The target is the BclA C-terminal domain-containing protein from Cohnella sp. CIP 111063, which may be one domain of the full protein: MALVTGASYNQDPGVGRGYFSSFEPLGTNGTVQINNSNVPVRLVITRYGGLPPFEVDIPGNSTFAVSINHIQTIGVLNIGGLIASGSVNLFIPE

The binder is a 74-residue minibinder, and its starting sequence is: MSVREKFKEFLSKLPSDDGIYGFNINRDEDGVINAVKEKNGKSAFFTEKLESKEEADRAYKELSELAMKEIFEQ

The predicted pose of the binder on its target:
């Protein structure tokens, strides 16, 4: 598997940021990984093809991953009350 | 049986097929590792208490890597 993008996030309460956008007509298929520190965040993945967004709340001090198709954007929202930190990675097959 | 072997057994639950597949894994101050595997609206759960927080932290990193390999190779 190959890492397409990897970013660290450091976000004040209530702040959401995007970390990936695909311009491919059908989007990107892959595995999205979050390594989340002590503040809960919301992972939001928008998708092409009229598919509903994928959303999940990720507790602090946890690792989350999801295998998902047709990725348009990947964003992280701090849903906690303190600065949220962690990493967001996208892996695709080589 | 080791925590690694118990976790591999957990990872074998829920058959592989099409659809959104995900997992979450965490550990707490008491040395307990919790994980959930979700596929197509079905869930499997894993809980194991280790002898210390330090042991749980090391196992958490190892088990996270195992789960990443499994999810990516589905």

Where do the two meet? The target offers a strand running from Asn61 to Ile68, flanked by Thr31, Gln33, Phe54 and Phe91 from other strands and by Met1 from a loop. It is a mixed surface: Thr63, Ser62 and Ser67 are polar, while Ala65, Val66 and Phe91 are greasy. The binder lays its first strand, residues 21 to 27, along that target strand, with backbone hydrogen bonds from Tyr21 to Ser67, Phe23 to Ala65 and Ile25 to Thr63. Its second helix adds Tyr60, Met68, Ile71 and Phe72. No laboratory measurement backs anything here: the structures and the binding outcomes are all computed. Each mutant is compared with the running best, which at first is the starting design.

True or false: the F23I, I25A, M68R mutant binds the target less tightly than the running best does? In the binder, Phe23 packs on target Ala65, Ile25 packs on Thr63, and Met68 on the second helix covers Gln33 and Phe91.

Prediction: True, it binds far less tightly, and the starting design stays. The model finds no dependable placement for this mutant, so its new contacts can't be read. All three swaps remove or reshape greasy side chains, and M68R adds a charge, but nothing here separates their effects.

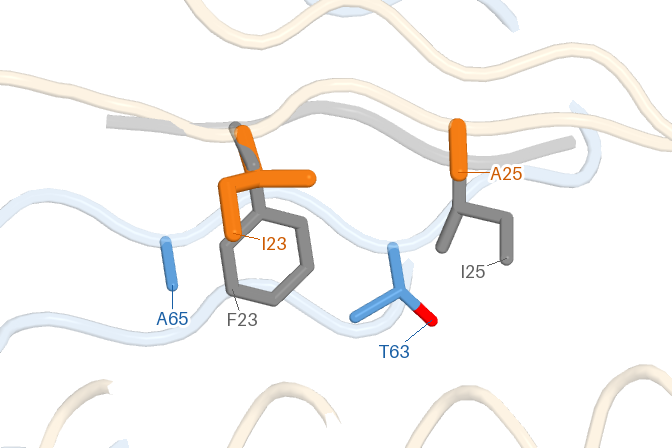
F23I and I25A, laid onto the earlier design's pose, near target Thr63 and Ala65, with old side chains gray, new ones orange and target residues blue. Throughout, dashed lines are the polar contacts of just the one model drawn; some don't hold up in repeat predictions, and the text doesn't count them.

What happens to binding in the F23Q mutant? Phe23 sits mid-strand, its backbone bonded to target Ala65 and its ring resting on that same residue.

Prediction: It likely goes down, and the running best is unchanged. Again no trustworthy pose emerges. A likely reason is that Gln brings a polar side chain where a greasy ring had covered Ala65.

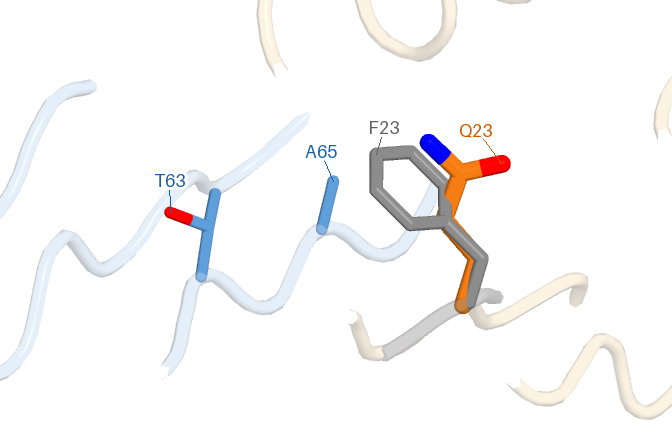
F23Q beside target Thr63 and Ala65.

Is F72L an upgrade? Phe72, near the end of the binder's second helix, packs on target Met1, Phe91, Ile92 and Pro93.

Prediction: Yes, a large upgrade, and Leu72 is carried forward. Leu72 keeps Met1 and Phe91, gains Thr31, and gives up Ile92 and Pro93. Elsewhere Phe23 now also packs on Thr63, while Asn24 loses a hydrogen bond to that residue's backbone. Perhaps the smaller greasy side chain lets the helix settle better, though the contacts alone don't explain so large a gain.

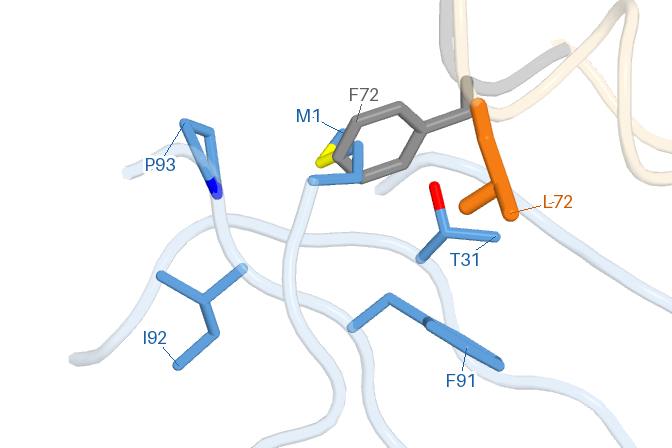
F72L among target Met1, Thr31, Phe91, Ile92 and Pro93.

Briefly: I25V and binding? Ile25 pairs backbone to backbone with target Thr63 and also packs on it.

Prediction: Improves it, and Val25 joins Leu72 in the running best. The backbone pairing stays, and the side chain's own packing goes. In exchange, Arg27 packs on Asn61 and Tyr60 on Thr63. The slightly smaller Val may make room for these neighbours.

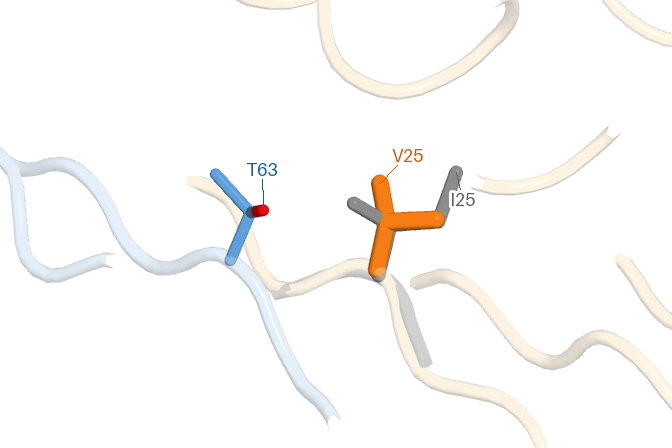
I25V beside target Thr63.

Summarise the binding consequence of the V25T mutant for the target. Val25 now touches target Thr63 only through its backbone pairing.

Prediction: Greatly reduced binding, so Val25 stays. Thr25 keeps the pairing, yet Phe23, Tyr60 and Ser64 all stop packing on Thr63. Thr is close to Val in size but polar, which suggests that this position wants a greasy side chain.

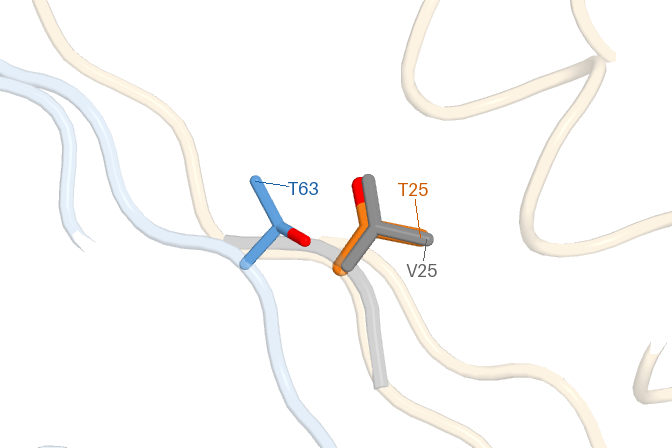
V25T beside target Thr63.

Does the Y21F, F23T, S64I mutant make a weaker binder of the target? Tyr21 pairs with target Ser67 through its backbone, Phe23 packs on Thr63 and Ala65, and Ser64 on the second helix hydrogen-bonds to Thr63 and packs on it.

Prediction: Yes, far weaker, and the running best holds. Phe21 gains packing on Ser67, but Thr23 loses its packing and Ile64 its hydrogen bond. Arg27 also lets go of Asn61. The loss of the ring at 23 may contribute, but the swaps came together and can't be ranked.

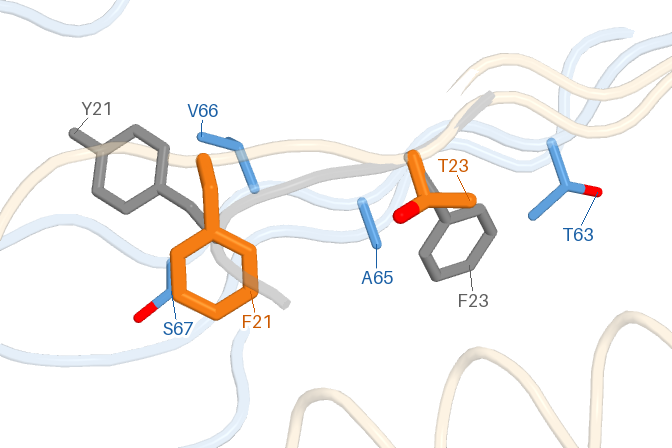
Y21F and F23T near target Thr63, Ala65, Val66 and Ser67.

True or false: the V25A mutant binds the target less tightly than the running best does? The swap trims Val25, which pairs with target Thr63, down to a single methyl group.

Prediction: True, it binds far less tightly, and Val25 remains. No reliable pose is available. Ala is greasy but small, so a loss of bulk is the plausible cause.

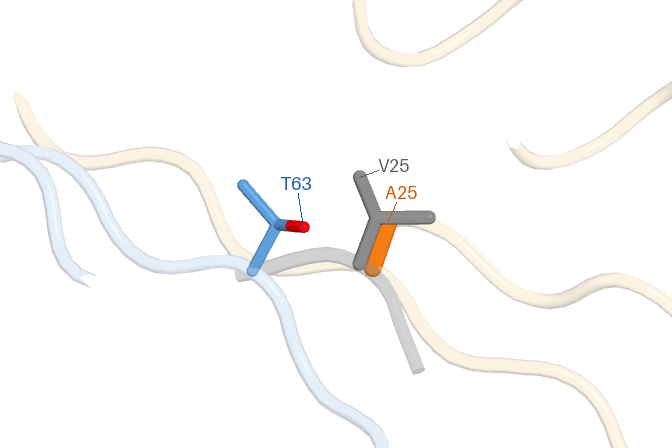
V25A beside target Thr63.

What happens to binding in the Y21K, V25L, Y60S mutant? Tyr21 and Val25 pair through their backbones with target Ser67 and Thr63. Tyr60 packs on Ser62 and Thr63 and hydrogen-bonds to both.

Prediction: It likely goes down by a wide margin, and nothing is carried forward. The modelled placement is too uncertain to read. Y60S gives up a large aromatic side chain with several contacts, but its share of the damage is unknown.

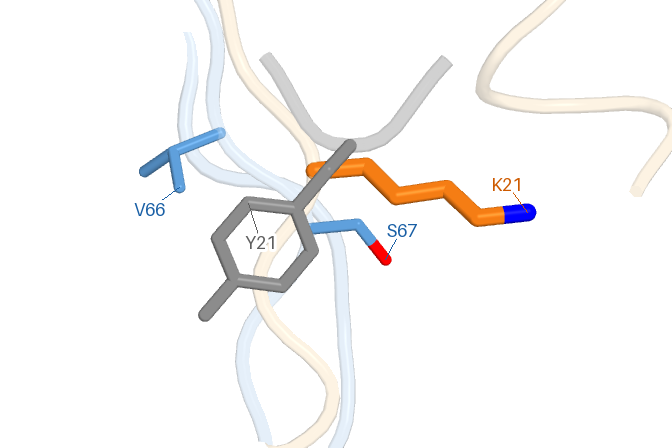
Y21K near target Val66 and Ser67.

Is Y21R an upgrade? Here Tyr21, still paired with target Ser67 through its backbone, is swapped alone.

Prediction: No, more of a sidegrade, and the running best keeps Tyr21. Arg21 retains the pairing and adds a hydrogen bond and packing on Ser67, while Ile20 now packs on Phe54. The added contacts bring no clear predicted gain; the position seems tolerant of this long, charged side chain.

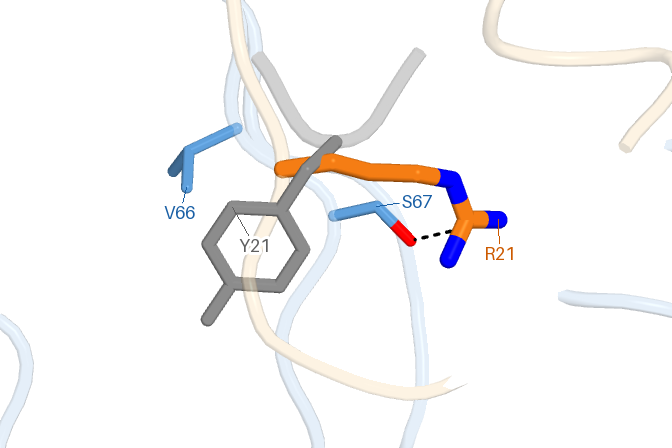
Y21R near target Val66 and Ser67.

Briefly: F23L and binding? Phe23 packs on target Thr63 and Ala65, and Leu is also greasy but has no ring.

Prediction: Impairs it severely, so Phe23 stays. Leu23 keeps only the backbone pairing with Ala65. Arg27 and Tyr60 also lose packing on Asn61 and Thr63. Greasiness alone seems insufficient here; the broad aromatic ring appears to matter.

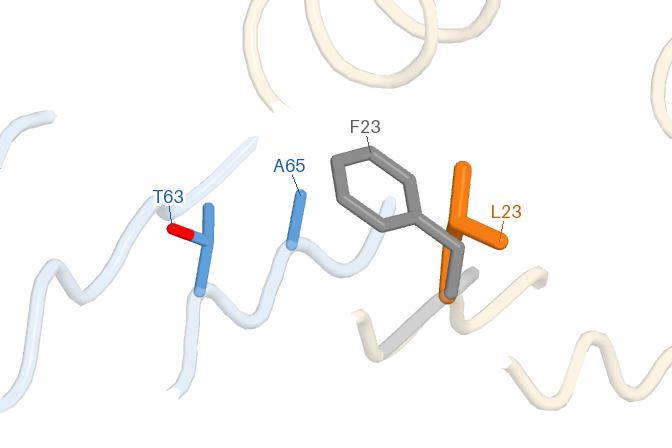
F23L beside target Thr63 and Ala65.

Summarise the binding consequence of the L72I mutant for the target. Leu72 packs on target Met1, Thr31 and Phe91.

Prediction: Essentially unaltered binding, and Leu72 is kept. Ile72 touches the same three residues, as might be expected of a side chain equal in size and greasiness.

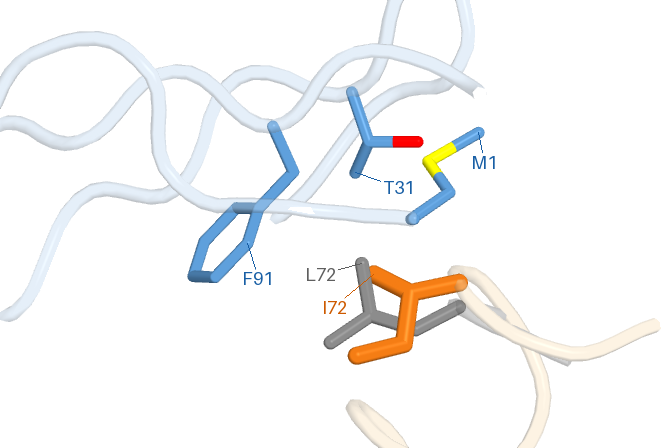
L72I among target Met1, Thr31 and Phe91.

Does S64H make this binder a weaker binder of the target? Ser64 is a small helix residue that hydrogen-bonds to target Thr63 and packs on it.

Prediction: Yes, far weaker, and Ser64 stays. His64 keeps both contacts and even adds a hydrogen bond to Gln33. Yet Phe23 loses its packing on Thr63, Arg27 its backbone pairing with Asn61, and Tyr60 a hydrogen bond to Thr63's backbone. The bulkier His may push its neighbours out of place.

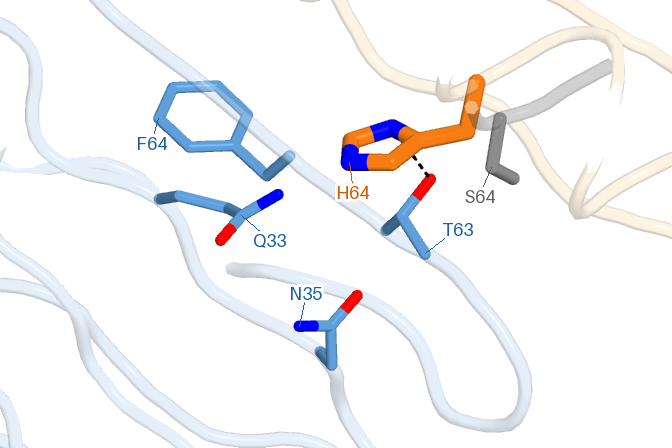
S64H near target Gln33, Asn35, Thr63 and Phe64.

True or false: the V25N mutant binds the target less tightly than the running best does? Val25 again starts with its backbone pairing to target Thr63.

Prediction: True, it binds far less tightly, and Val25 survives. Asn25 keeps the pairing, but Phe23 no longer packs on Thr63 or Ala65, and Asn24 loses its hydrogen bond to Ser62. As with Thr, a polar side chain looks unwelcome.

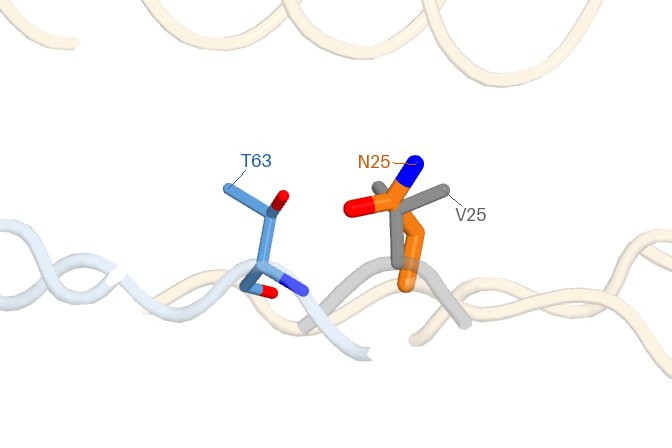
V25N beside target Thr63.

What happens to binding in the M68S mutant? Met68 packs on target Gln33 and Phe91.

Prediction: It likely goes down sharply, and Met68 stays. Ser68 forms a hydrogen bond to Gln33 but covers neither residue, and Tyr60 loses packing on Thr63. One new polar contact probably can't replace the long, greasy side chain.

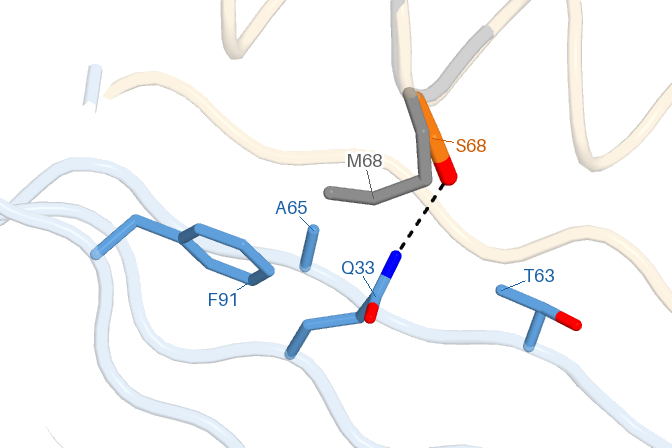
M68S near target Gln33, Thr63, Ala65 and Phe91.

Is I71V an upgrade? Ile71, on the second helix, spans target Thr31, Ala65, Val66 and Ser67.

Prediction: No, a downgrade, and Ile71 is retained. Val71 reaches only Thr31. Being one carbon shorter, it likely covers too little of the strand.

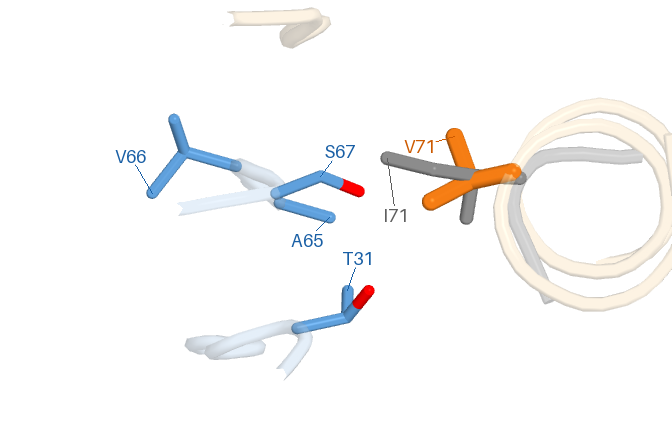
I71V near target Thr31, Ala65, Val66 and Ser67.

Briefly: E38F and binding? Glu38 lies on the binder's second strand and makes no steady contact with the target.

Prediction: Improves it, and Phe38 joins Leu72 and Val25 in the running best. Phe38 packs on target Phe54, Phe64 and Val66. Ile20, Tyr21 and Asn24 gain packing too, though Arg27 and Tyr60 lose some. Replacing an idle charge with a greasy ring beside greasy residues is the likely benefit.

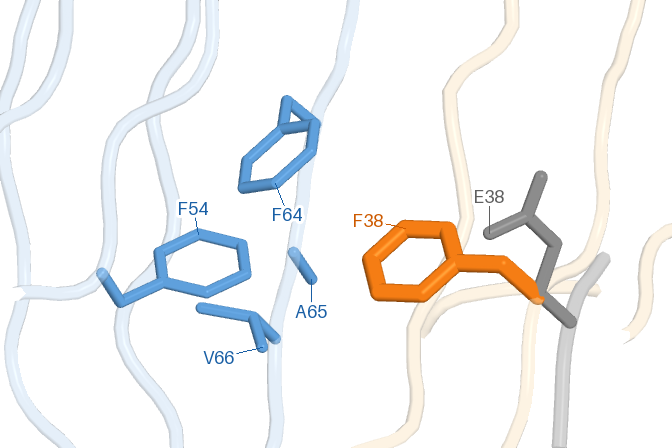
E38F near target Phe54, Phe64, Ala65 and Val66.

Summarise the binding consequence of the I20W, F23E, L72F mutant for the target. Ile20 packs on target Phe54 and Ile68, Phe23 on Thr63 and Ala65, and Leu72 on Met1, Thr31 and Phe91.

Prediction: Greatly reduced binding, and the running best stands. No firm pose supports a contact reading. F23E puts a negative charge where a greasy ring sat, a plausible problem, but the three effects can't be separated.

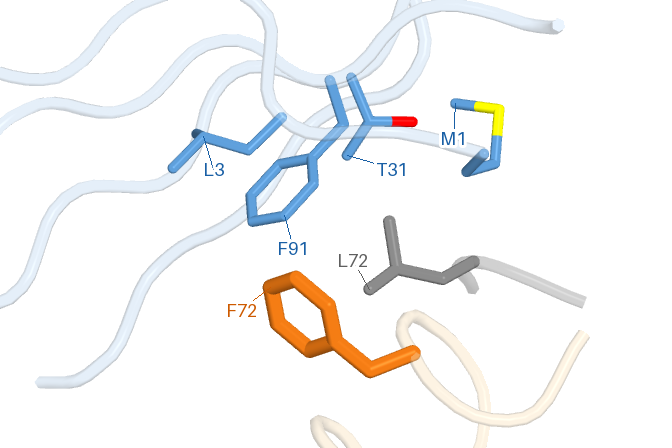
L72F, laid onto the earlier design's pose, near target Met1, Leu3, Thr31 and Phe91.

Does the F23M, Y60H, L72N mutant make a weaker binder of the target? Phe23 and Leu72 hold the packing just described, while Tyr60 hydrogen-bonds to target Thr63, both side chain and backbone.

Prediction: Yes, far weaker, so all three residues stay. Met23 keeps only its backbone pairing, His60 makes just faint contact, and Asn72 trades packing on Thr31 and Phe91 for a hydrogen bond to Thr31. Lost greasy and aromatic coverage fits the result, without showing which swap costs most.

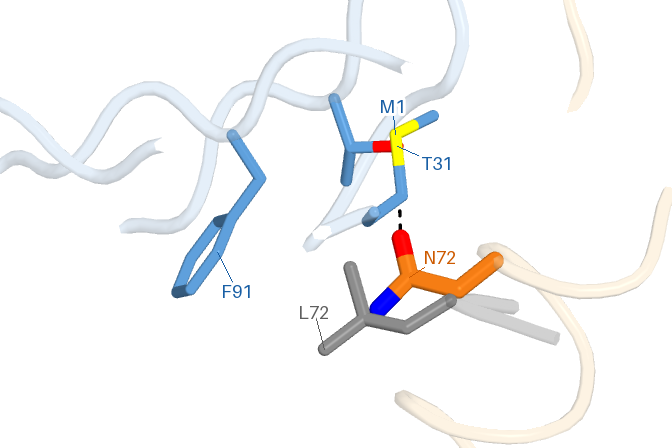
L72N among target Met1, Thr31 and Phe91.

True or false: the S12K, S16L, L72F mutant binds the target less tightly than the running best does? Ser12 and Ser16 make no steady contact with the target; Leu72 packs on Met1, Thr31 and Phe91.

Prediction: False; it binds more tightly, and all three swaps are carried forward. Lys12 and Leu16 still make no steady contact, and Phe72 touches the same residues as Leu72. Tyr21 gains a hydrogen bond to Ser67, and Arg27 regains contacts with Asn61, while Ile71 loses Thr31. The contacts don't show which swap helps.

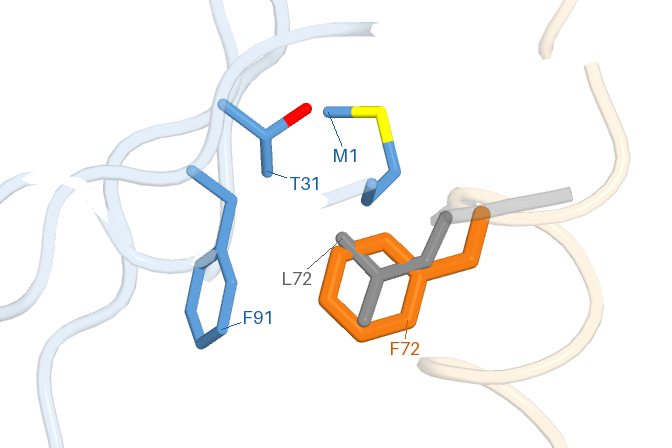
L72F among target Met1, Thr31 and Phe91.

Which design finishes best? It is this last mutant, carrying S12K, S16L, I25V and E38F, with Phe72 back as it was at the start. It is predicted to bind far better than the starting design: MSVREKFKEFLKKLPLDDGIYGFNVNRDEDGVINAVKFKNGKSAFFTEKLESKEEADRAYKELSELAMKEIFEQ

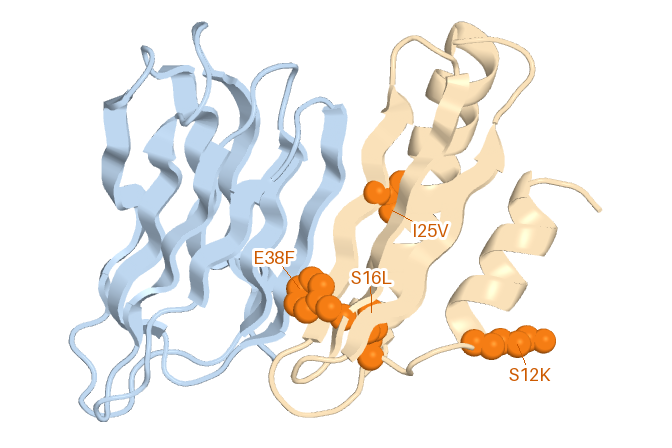
The whole final complex, with the target pale blue, the binder pale orange and the side chains that differ from the start shown as orange spheres.

What, then, does this target want from a binder? The predictions favor a strand paired along Asn61 to Ser67, with Phe at 23 and Val at 25. Leu and Gln each fail alone at 23, and every other replacement there sits in a losing combination. At 25, Ile is somewhat worse than Val, while Ala, Thr and Asn are far worse, so moderate greasy bulk looks best. Backbone pairing alone is not enough: several losing mutants keep it.

On the helix, the predictions favor long, greasy Met68 and Ile71, and a small Ser64. Position 72 accepts Leu or Ile equally in one setting, but Phe's value seems to depend on its surroundings. Phe38 is worth having against Phe54, Phe64 and Val66. Position 21 tolerates Arg. Tyr60 makes many contacts, but its replacements were never tried alone, so its importance is likely rather than shown. Avoid polar side chains at 23, 25 and 68, and don't count a new hydrogen bond as a gain if it costs greasy coverage or disturbs the neighbours.